Interviewer: Which surface does this binder cover?

Designer: A largely helical face of bacterial ribosomal RNA large subunit methyltransferase H, along with neighbouring loops and the C-terminal tail. It mixes nonpolar patches with charged side chains.

Interviewer: The target sequence is: MKITILAVGRLKEPHWRAAQREYLERLEHFAKLELRELEEDAQFLAQLPAGAKLVLLDEKAPSIDSEAWAAQVIGEAEMRFGAKGLVFAIGGADGLPEALRALAWKSISFGRATLPHRLARIVLLEQIYRAFTILRGLPYHRGG

The starting design, a 90-residue minibinder, is: YEEAIEELGDLADELEGTPYASTVRAQVLLLQILARRVRRAAGVDEEKYQEAIDQILEILDMMENVAEYFEDERKRRRAERLVRRIRREL

Modelled complex:
């Protein structure tokens, strides 16, 4: 399955990039994953992969636990969308464009608190990895 | 403080079944990465050492309200104590 992540902003600091790389490397075994860094929110629409299902990371949306991520997001996409895959969108400081919300298959938050955009990106990657370990019946790898 | 980071990671596993497990796990990974950088820089590169310490403090600031993710009061107090312990032992 193909997974595309569209995120506004760059991870400049080495420890943020290292955390991102850690999860991207773990995810290589489960999916064809691409992360694209956008300069501004207006670029989301032009960068959407054709036919992929859109998931928005939106602080105002409901939060779900890891079992729901595994079954209702990743697992459902594998069964129903095949090669079209998923695209996840993480907005910058100005949030996500309203036109993008109309295209969303799902909108999800990471809980009630607003996360800094750098942290939200790492949390998304961890959540996707955790979902795959659940789906595949594998032990969760903590790192190291 | 690295022992406290490890204990915080163990405590984060108890957030399974909540939407907050991924958040705390990501924060613990960042602390672990930075702790390794502190070890590598200590006695070798004072500027990088201090930079890594400051970056740990930034992550701990993001964790100011981590206790609120736990419903159990005992776990809330333990989370607060672990974050304070990391800060104290830097």
């Amino acid at each position: 399955m193909k997974i595309t992540i569209l995120a506004v902003g760059r991870l400049k600091e080495p420890h943020w990039r290292a955390a991102q790389r850690e999860y991207l490397e773990r995810l290589e075994h489960f999916a064809k994953l691409e992360l694209r860094e956008l300069e501004e929110d207006a670029q989301f629409l032009a960068q959407l992969p054709a036919g992929a299902k859109l998931v928005l990371l939106d602080e105002k949306a409901p939060s779900i636990d890891s079992e729901a991520w595994a079954a209702q997001v990743i697992g459902e996409a594998e069964m129903r969308f095949g090669a079209k895959g998923l695209v996840f969108a993480i907005g910058g400081a100005d949030g996500l464009p309203e036109a993008l919300r109309a295209l969303a298959w799902k909108s999800i938050s990471f809980g009630r608190a607003t996360l800094p955009h750098r942290l939200a990106r790492i949390v998304l990657l961890e959540q996707i990895y955790r979902a795959f370990t659940i789906l595949r019946g594998l032990p969760y790898h903590r790192g190291g | 403080y690295e022992e406290a980071i490890e204990e915080l990671g163990d405590l984060a596993d108890e957030l399974e079944g909540t939407p907050y497990a991924s958040t705390v796990r990501a924060q613990v990974l960042l602390l672990q990465i930075l702790a390794r950088r502190v070890r590598r820089a200590a006695g070798v590169d004072e500027e990088k050492y201090q930079e890594a310490i400051d970056q740990i403090l930034e992550i701990l600031d993001m964790m100011e309200n981590v206790a609120e993710y736990f419903e159990d009061e005992r776990k809330r107090r333990r989370a607060e104590r672990l974050v304070r312990r990391i800060r104290r032992e830097l």

What kind of evidence do we have?

Designer: Every structure and outcome here is computed, and none is measured. Each round is compared with the baseline, the best design up to that point.

Interviewer: Is the binder's Tyr20→Phe variant worse at binding than the baseline?

Designer: Yes, it is predicted to be worse. Tyr20, early in helix 2, rests against the target's loop residue Gly111, while phenylalanine only grazes it. The missing hydroxyl may help seat the ring.

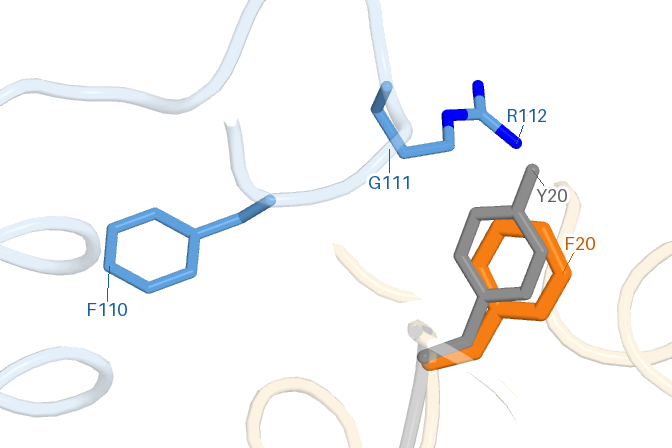
Tyr20→Phe beside target Phe110, Gly111 and Arg112, with the old side chain gray, the new one orange and the target blue. The close-ups each come from a single predicted structure, whose polar contacts are dashed; the text follows the consensus of the predictions, so the two can differ.

Interviewer: Should I prioritize Asp10→Arg, Pro19→Asn and Ala21→Trp together?

Designer: No, predicted binding falls sharply. Asn19 adds a hydrogen bond to target Ser63, and Trp21 lies against target Glu126, Arg130 and Tyr140. But helix 1 loses Asp10's salt bridge to target Arg142, and binder Ser22 and Arg25 lose some packing. Charge reversal or crowding could be responsible.

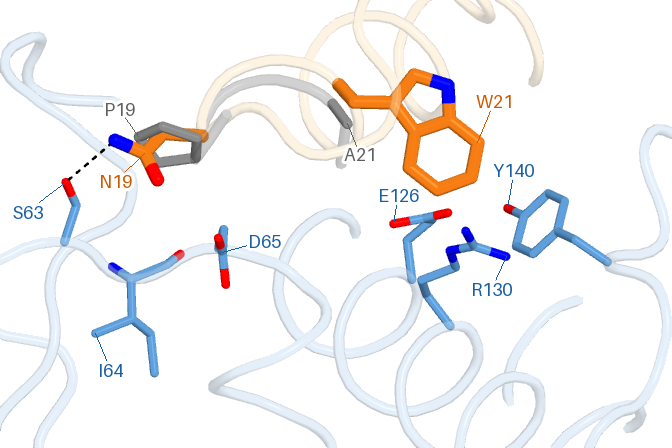
Pro19→Asn and Ala21→Trp near target Ser63, Glu126, Arg130 and Tyr140.

Interviewer: Does Leu34→Val, in helix 2, improve recognition of the target?

Designer: No, modelled recognition worsens. Both residues touch target His15, and binder Glu58 gains a hydrogen bond to it. However, binder Arg37, Ile59 and Met62 lose contact with target His15, Trp16 and Pro116, respectively. The longer leucine probably supports the surrounding packing.

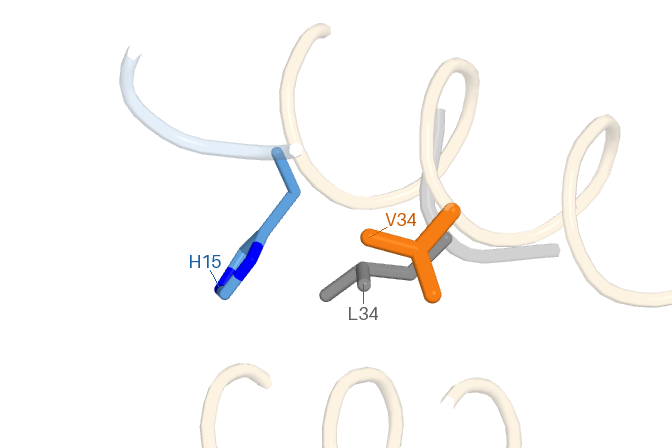
Leu34→Val beside target His15.

Interviewer: Is the variant with Leu29→Ala, Ile33→Val and Gln55→Leu a worse binder?

Designer: Yes, far worse in the prediction, which cannot place it reliably on the target. In the baseline, Leu29 covers target Ala19, Glu22 and Tyr23, Ile33 covers His15, Ala18 and Ala19, and Gln55 meets His15 from helix 3. Shrinking the two nonpolar residues plausibly hollows out the interface, though no mutation is isolated.

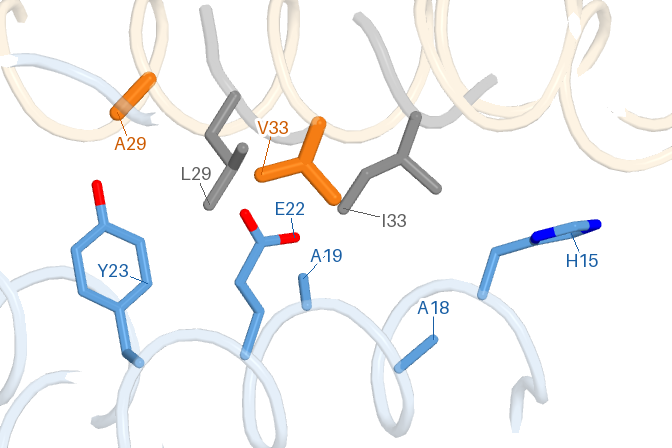
Leu29→Ala and Ile33→Val facing target His15, Ala18, Ala19, Glu22 and Tyr23.

Interviewer: Would you prioritize Glu16→Trp with Tyr20→Asp and Ala21→Gln?

Designer: No, expected binding drops steeply. Asp20 trades the ring's contact with target Gly111 for a salt bridge to Arg112, and Gln21 settles against target Arg130. Meanwhile, Glu16's bridge to Arg130 disappears, as do those from binder Asp10 and Asp13 to target Arg142. The new contacts apparently cannot make up for detaching helix 1's acids.

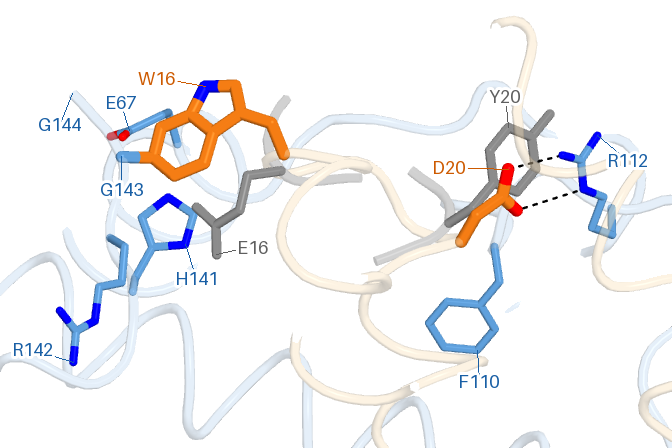
Glu16→Trp and Tyr20→Asp near target Glu67, Arg112 and Arg142.

Interviewer: Do Asp10→Ser, Ser22→Asn and Gln32→Tyr improve recognition?

Designer: No, predicted recognition is much poorer, and the binder sits differently. Ser22, in helix 2, hydrogen-bonds to target Glu126 and Gln127, whereas asparagine bonds to the target's Ile64 backbone. Tyr32 leans on target Arg142, but the salt bridges from binder positions 10 and 16 vanish. Position 22 may have room only for a small polar group.

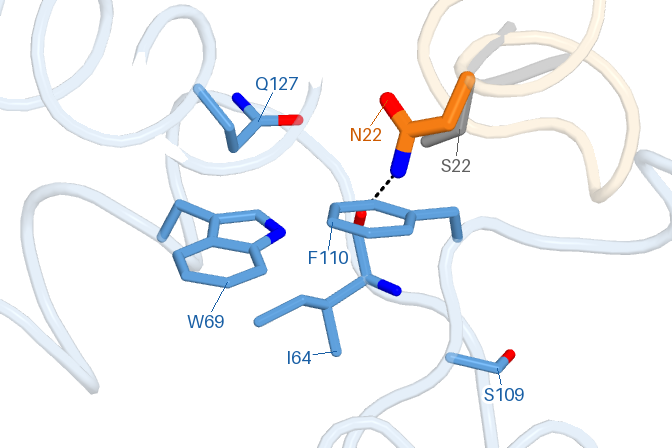
Ser22→Asn near target Ile64 and Gln127, with the old binder overlaid on the new pose.

Interviewer: Is Asp10→Glu alone worse than the baseline?

Designer: No, their predicted binding is comparable. Glutamate keeps the charge but makes no lasting contact with the target. So Asp10's bridge to Arg142 looks dispensable, perhaps because binder Asp13 also pairs with that arginine.

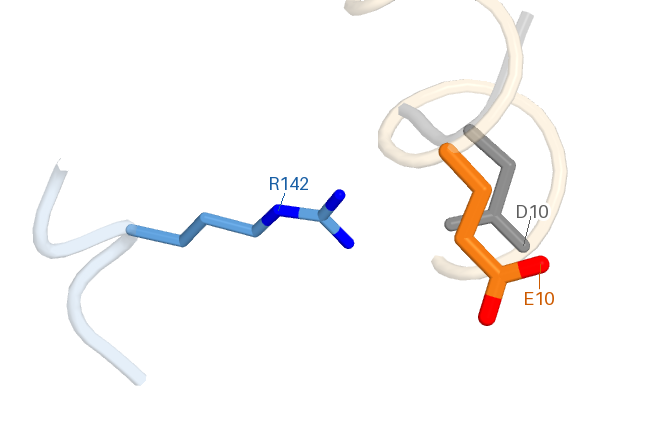
Asp10→Glu beside target Arg142.

Interviewer: Should Leu30→Val be a priority?

Designer: There is no particular reason, as computed binding is about unchanged. Leu30, midway along helix 2, touches target His15, Trp16 and Ala19. Valine keeps only Trp16, which suggests that a smaller nonpolar residue suffices here.

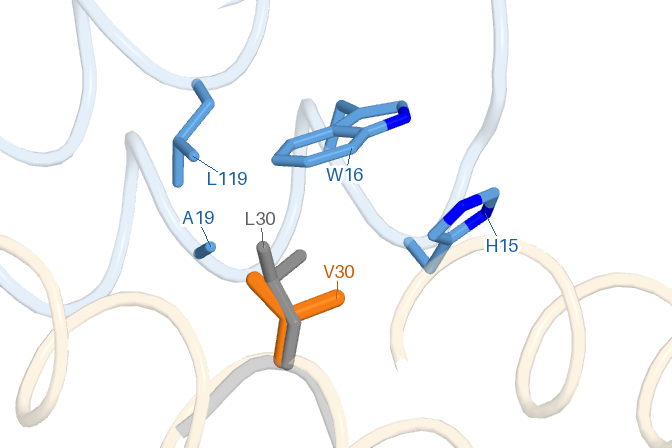
Leu30→Val among target His15, Trp16, Ala19 and Leu119.

Interviewer: Does combining Leu30→Met, Arg37→His and Gln55→Met improve recognition?

Designer: No, it worsens greatly in the model. Met30 and Met55 both leave target His15 and lie against Trp16, with Met30 also reaching Ile122. His37 loses arginine's hydrogen bond to the target's Pro14 backbone and only brushes His15. The binder moves, and its Ser22 no longer bonds to target Glu126. Loosening the hold around His15 is a plausible shared cause.

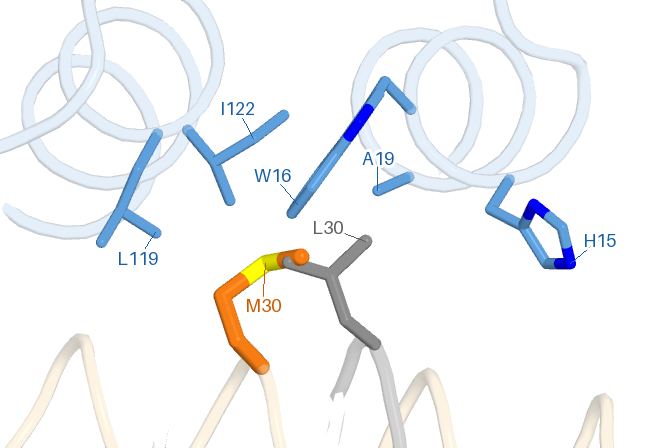
Leu30→Met among target His15, Trp16, Ala19 and Ile122.

Interviewer: Is binding worse with Arg25→Val, Ala26→Tyr and Met62→His?

Designer: Yes, it is predicted to be far worse, with no trustworthy binding position. In the baseline, Arg25 stretches along target Glu126, Tyr140 and Arg142, Ala26 nestles against Ile122 and Val123, and Met62 covers Trp16 and Pro116. I suspect tyrosine cannot fit in alanine's space, but the other mutations may contribute.

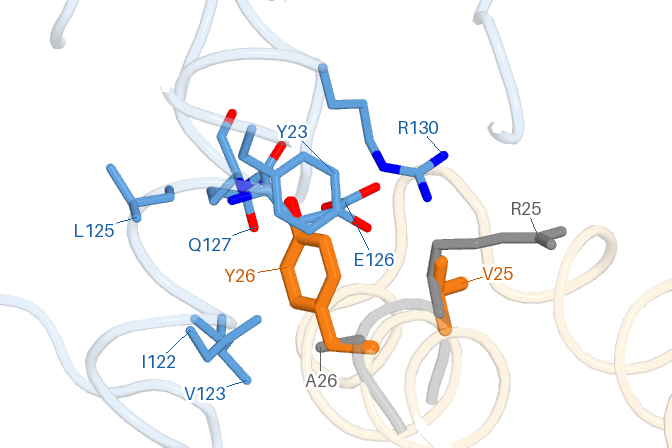
Ala26→Tyr and Arg25→Val near target Ile122, Val123 and Glu126, with the variant overlaid on the earlier design's pose.

Interviewer: Should I prioritize Thr18→His, in the loop before helix 2?

Designer: No, expected binding falls a long way. Threonine only skims target Asp65, and histidine finds no stable partner. Binder Ser22 loses its packing against target Gln127, but the contacts hardly explain so large a drop. Threonine may help shape the loop.

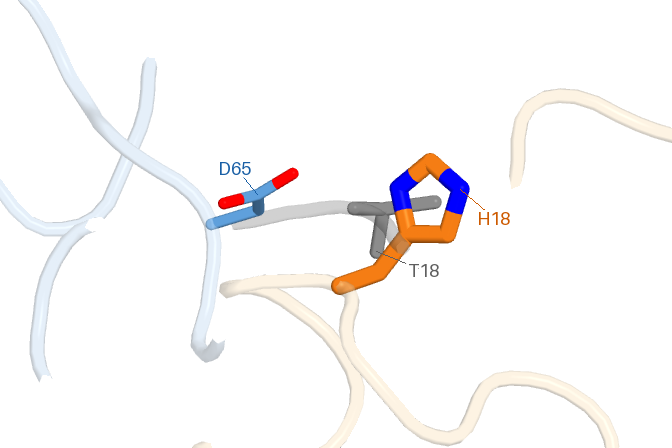
Thr18→His beside target Asp65.

Interviewer: Do Asp10→Asn, Tyr20→Phe and Gln27→Arg give better recognition?

Designer: No, predicted recognition is far worse. Asn10 gives up the bridge to target Arg142, and binder Arg37 slips off target His15. Phe20 does keep contact with Gly111 this time, though that mutation is unfavorable alone. Arg27, like glutamine, lies against target Leu119, and a charge beside that nonpolar residue may add to the cost.

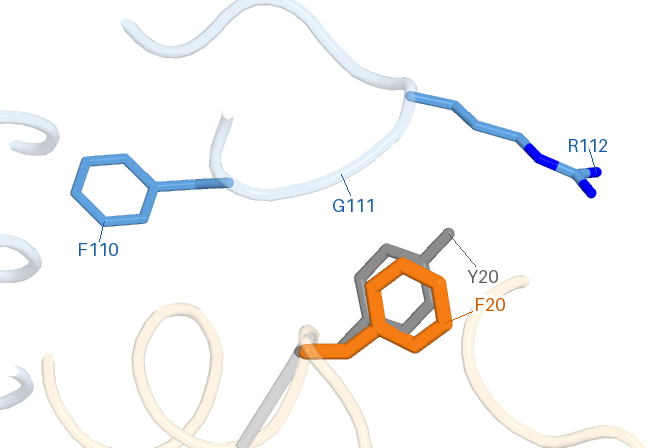
Tyr20→Phe beside target Phe110, Gly111 and Arg112.

Interviewer: Is Pro19→Asn by itself worse than the baseline?

Designer: No, it is predicted to bind better and becomes the baseline. Proline simply rests against target Ser63, while asparagine's amide hydrogen-bonds to it. Binder Tyr20 also gains a hydrogen bond to the target's Arg112 backbone, and binder Tyr69 meets target Arg112 and Ala113. The earlier loss with Asn19 therefore probably comes from its companions, Arg10 and Trp21.

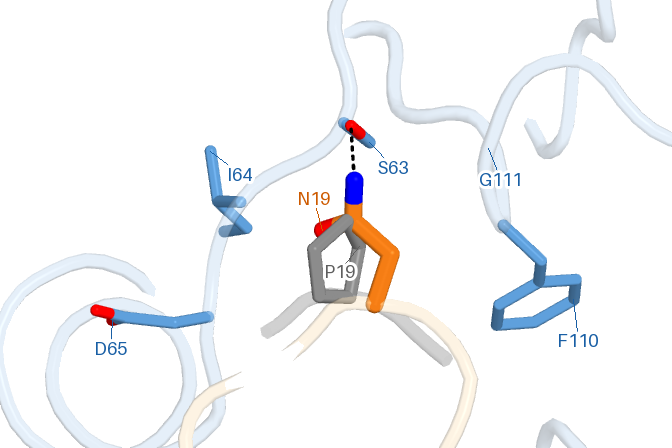
Pro19→Asn near target Ser63, Phe110 and Gly111.

Interviewer: On that baseline, should I prioritize Arg37→Tyr?

Designer: No, computed binding falls sharply. The ring still lies against target Pro14 and His15, but the hydrogen bond to Pro14's backbone is gone. Although binder Gln55 gains a bond to His15, the distant Tyr20 lets go of target Gly111 and Arg112, and Tyr69 leaves Arg112. Both ends of the interface seem affected.

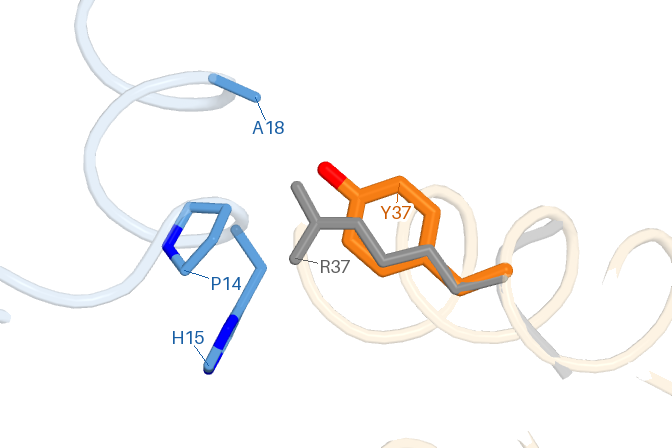
Arg37→Tyr beside target Pro14, His15 and Ala18.

Interviewer: Do Asn19→Pro, Gln27→Ile and Arg37→Tyr together improve recognition?

Designer: Yes, modelled recognition improves, and all three are carried forward. The restored proline touches target Ser63 and Gly111. Ile27 gives target Leu119 a fully nonpolar partner, and binder Met62 joins them. Tyr37 now makes the hydrogen bond to Pro14's backbone. Binder Arg25 also leaves the similarly charged target Arg142 and forms a salt bridge with Glu126. Since Arg37→Tyr alone is unfavorable on the Asn19 baseline, its value seems to depend on context, and no single mutation can take the credit.

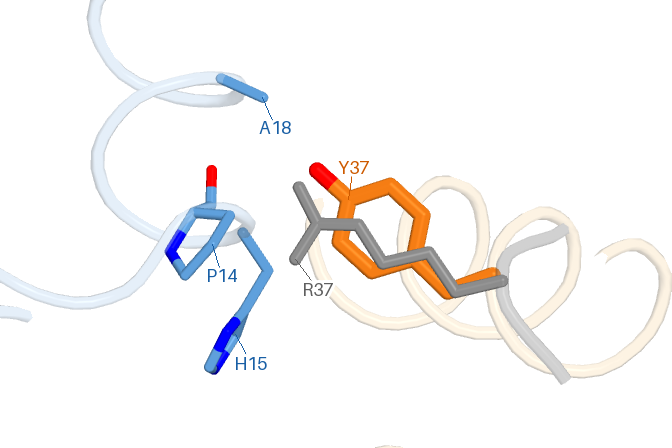
Arg37→Tyr with target Pro14, His15 and Ala18.

Interviewer: Is Gly17→Asn, in the binder's loop, worse than this baseline?

Designer: No, predicted binding is similar, so the baseline stays. Either residue only grazes target Asp65. Binder Glu16 and Arg25 lose their salt bridges to target Arg130 and Glu126, suggesting that neither pairing is essential.

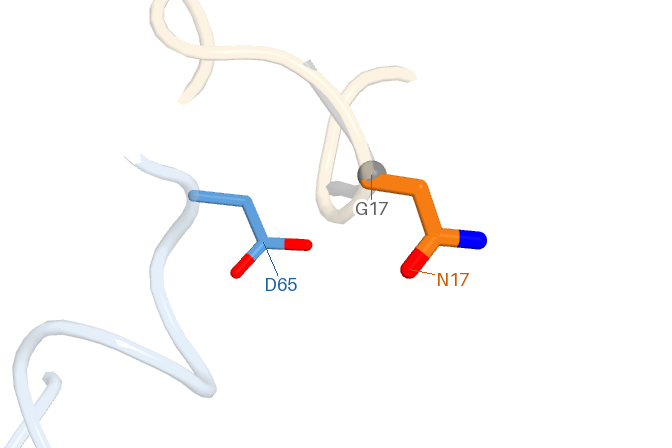
Gly17→Asn beside target Asp65.

Interviewer: Should I prioritize Asp10→Tyr with Arg25→His and Met62→Tyr?

Designer: Not particularly. Expected binding is about the same, and they are not kept. Tyr10 lies against target Arg142 in place of a salt bridge. His25 loses the bridge to target Glu126 but hydrogen-bonds to Arg130, where arginine faced a like charge. Tyr62 preserves methionine's contacts with target Trp16, Pro116 and Leu119. Gains and losses may cancel.

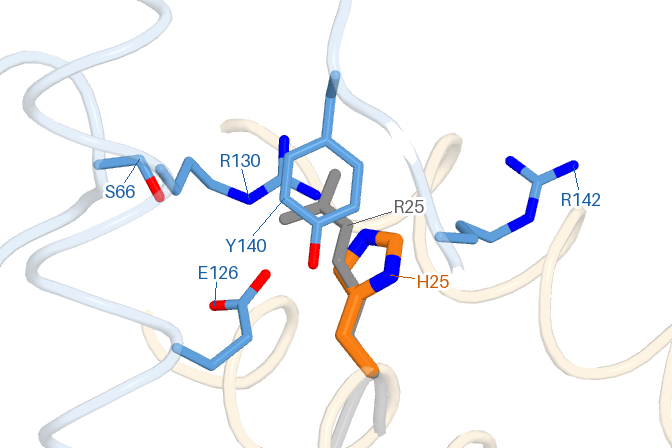
Arg25→His among target Glu126, Arg130, Tyr140 and Arg142.

Interviewer: Which design is best overall?

Designer: The one that differs from the start by Gln27→Ile and Arg37→Tyr. It is predicted to bind far better than the start, with a confidently modelled interface.

Its sequence is: YEEAIEELGDLADELEGTPYASTVRAIVLLLQILARYVRRAAGVDEEKYQEAIDQILEILDMMENVAEYFEDERKRRRAERLVRRIRREL

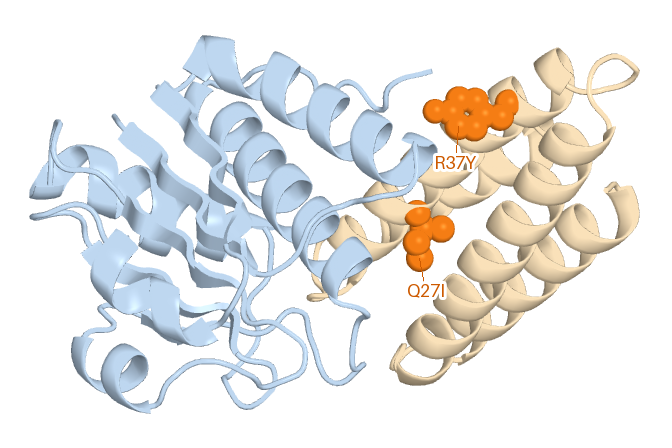
The final complex, with the target pale blue, the binder pale orange and side chains that differ from the start as orange spheres.

Interviewer: What does this target want from a binder?

Designer: The predictions favor a nonpolar face on helix 2. Binder Leu29, Leu30, Ile33 and Leu34 cover the target helix from His15 to Tyr23, little Ala26 fits against Ile122 and Val123, and Ile27 meets Leu119. From helix 3, Ile59 and Met62 cover target Trp16.

Around that core, they favor well-placed hydrogen bonds: binder Ser22 to target Glu126 and Gln127, Tyr20 to the Arg112 backbone, and position 37 to the Pro14 backbone. Acids at binder positions 13, 16 and 58 complement target Arg142, Arg130 and Arg118, although individual salt bridges can be expendable. Binder positions 10, 17 and 30 tolerate some change.

They argue against phenylalanine at binder position 20, valine at 34 and histidine at 18. Less certainly, because the mutations come in groups, they disfavor shrinking 29 and 33 or enlarging 21, 22 and 26. Tyrosine at 37 is favored only in company with Pro19 and Ile27, so judge each side chain together with the rest of the interface.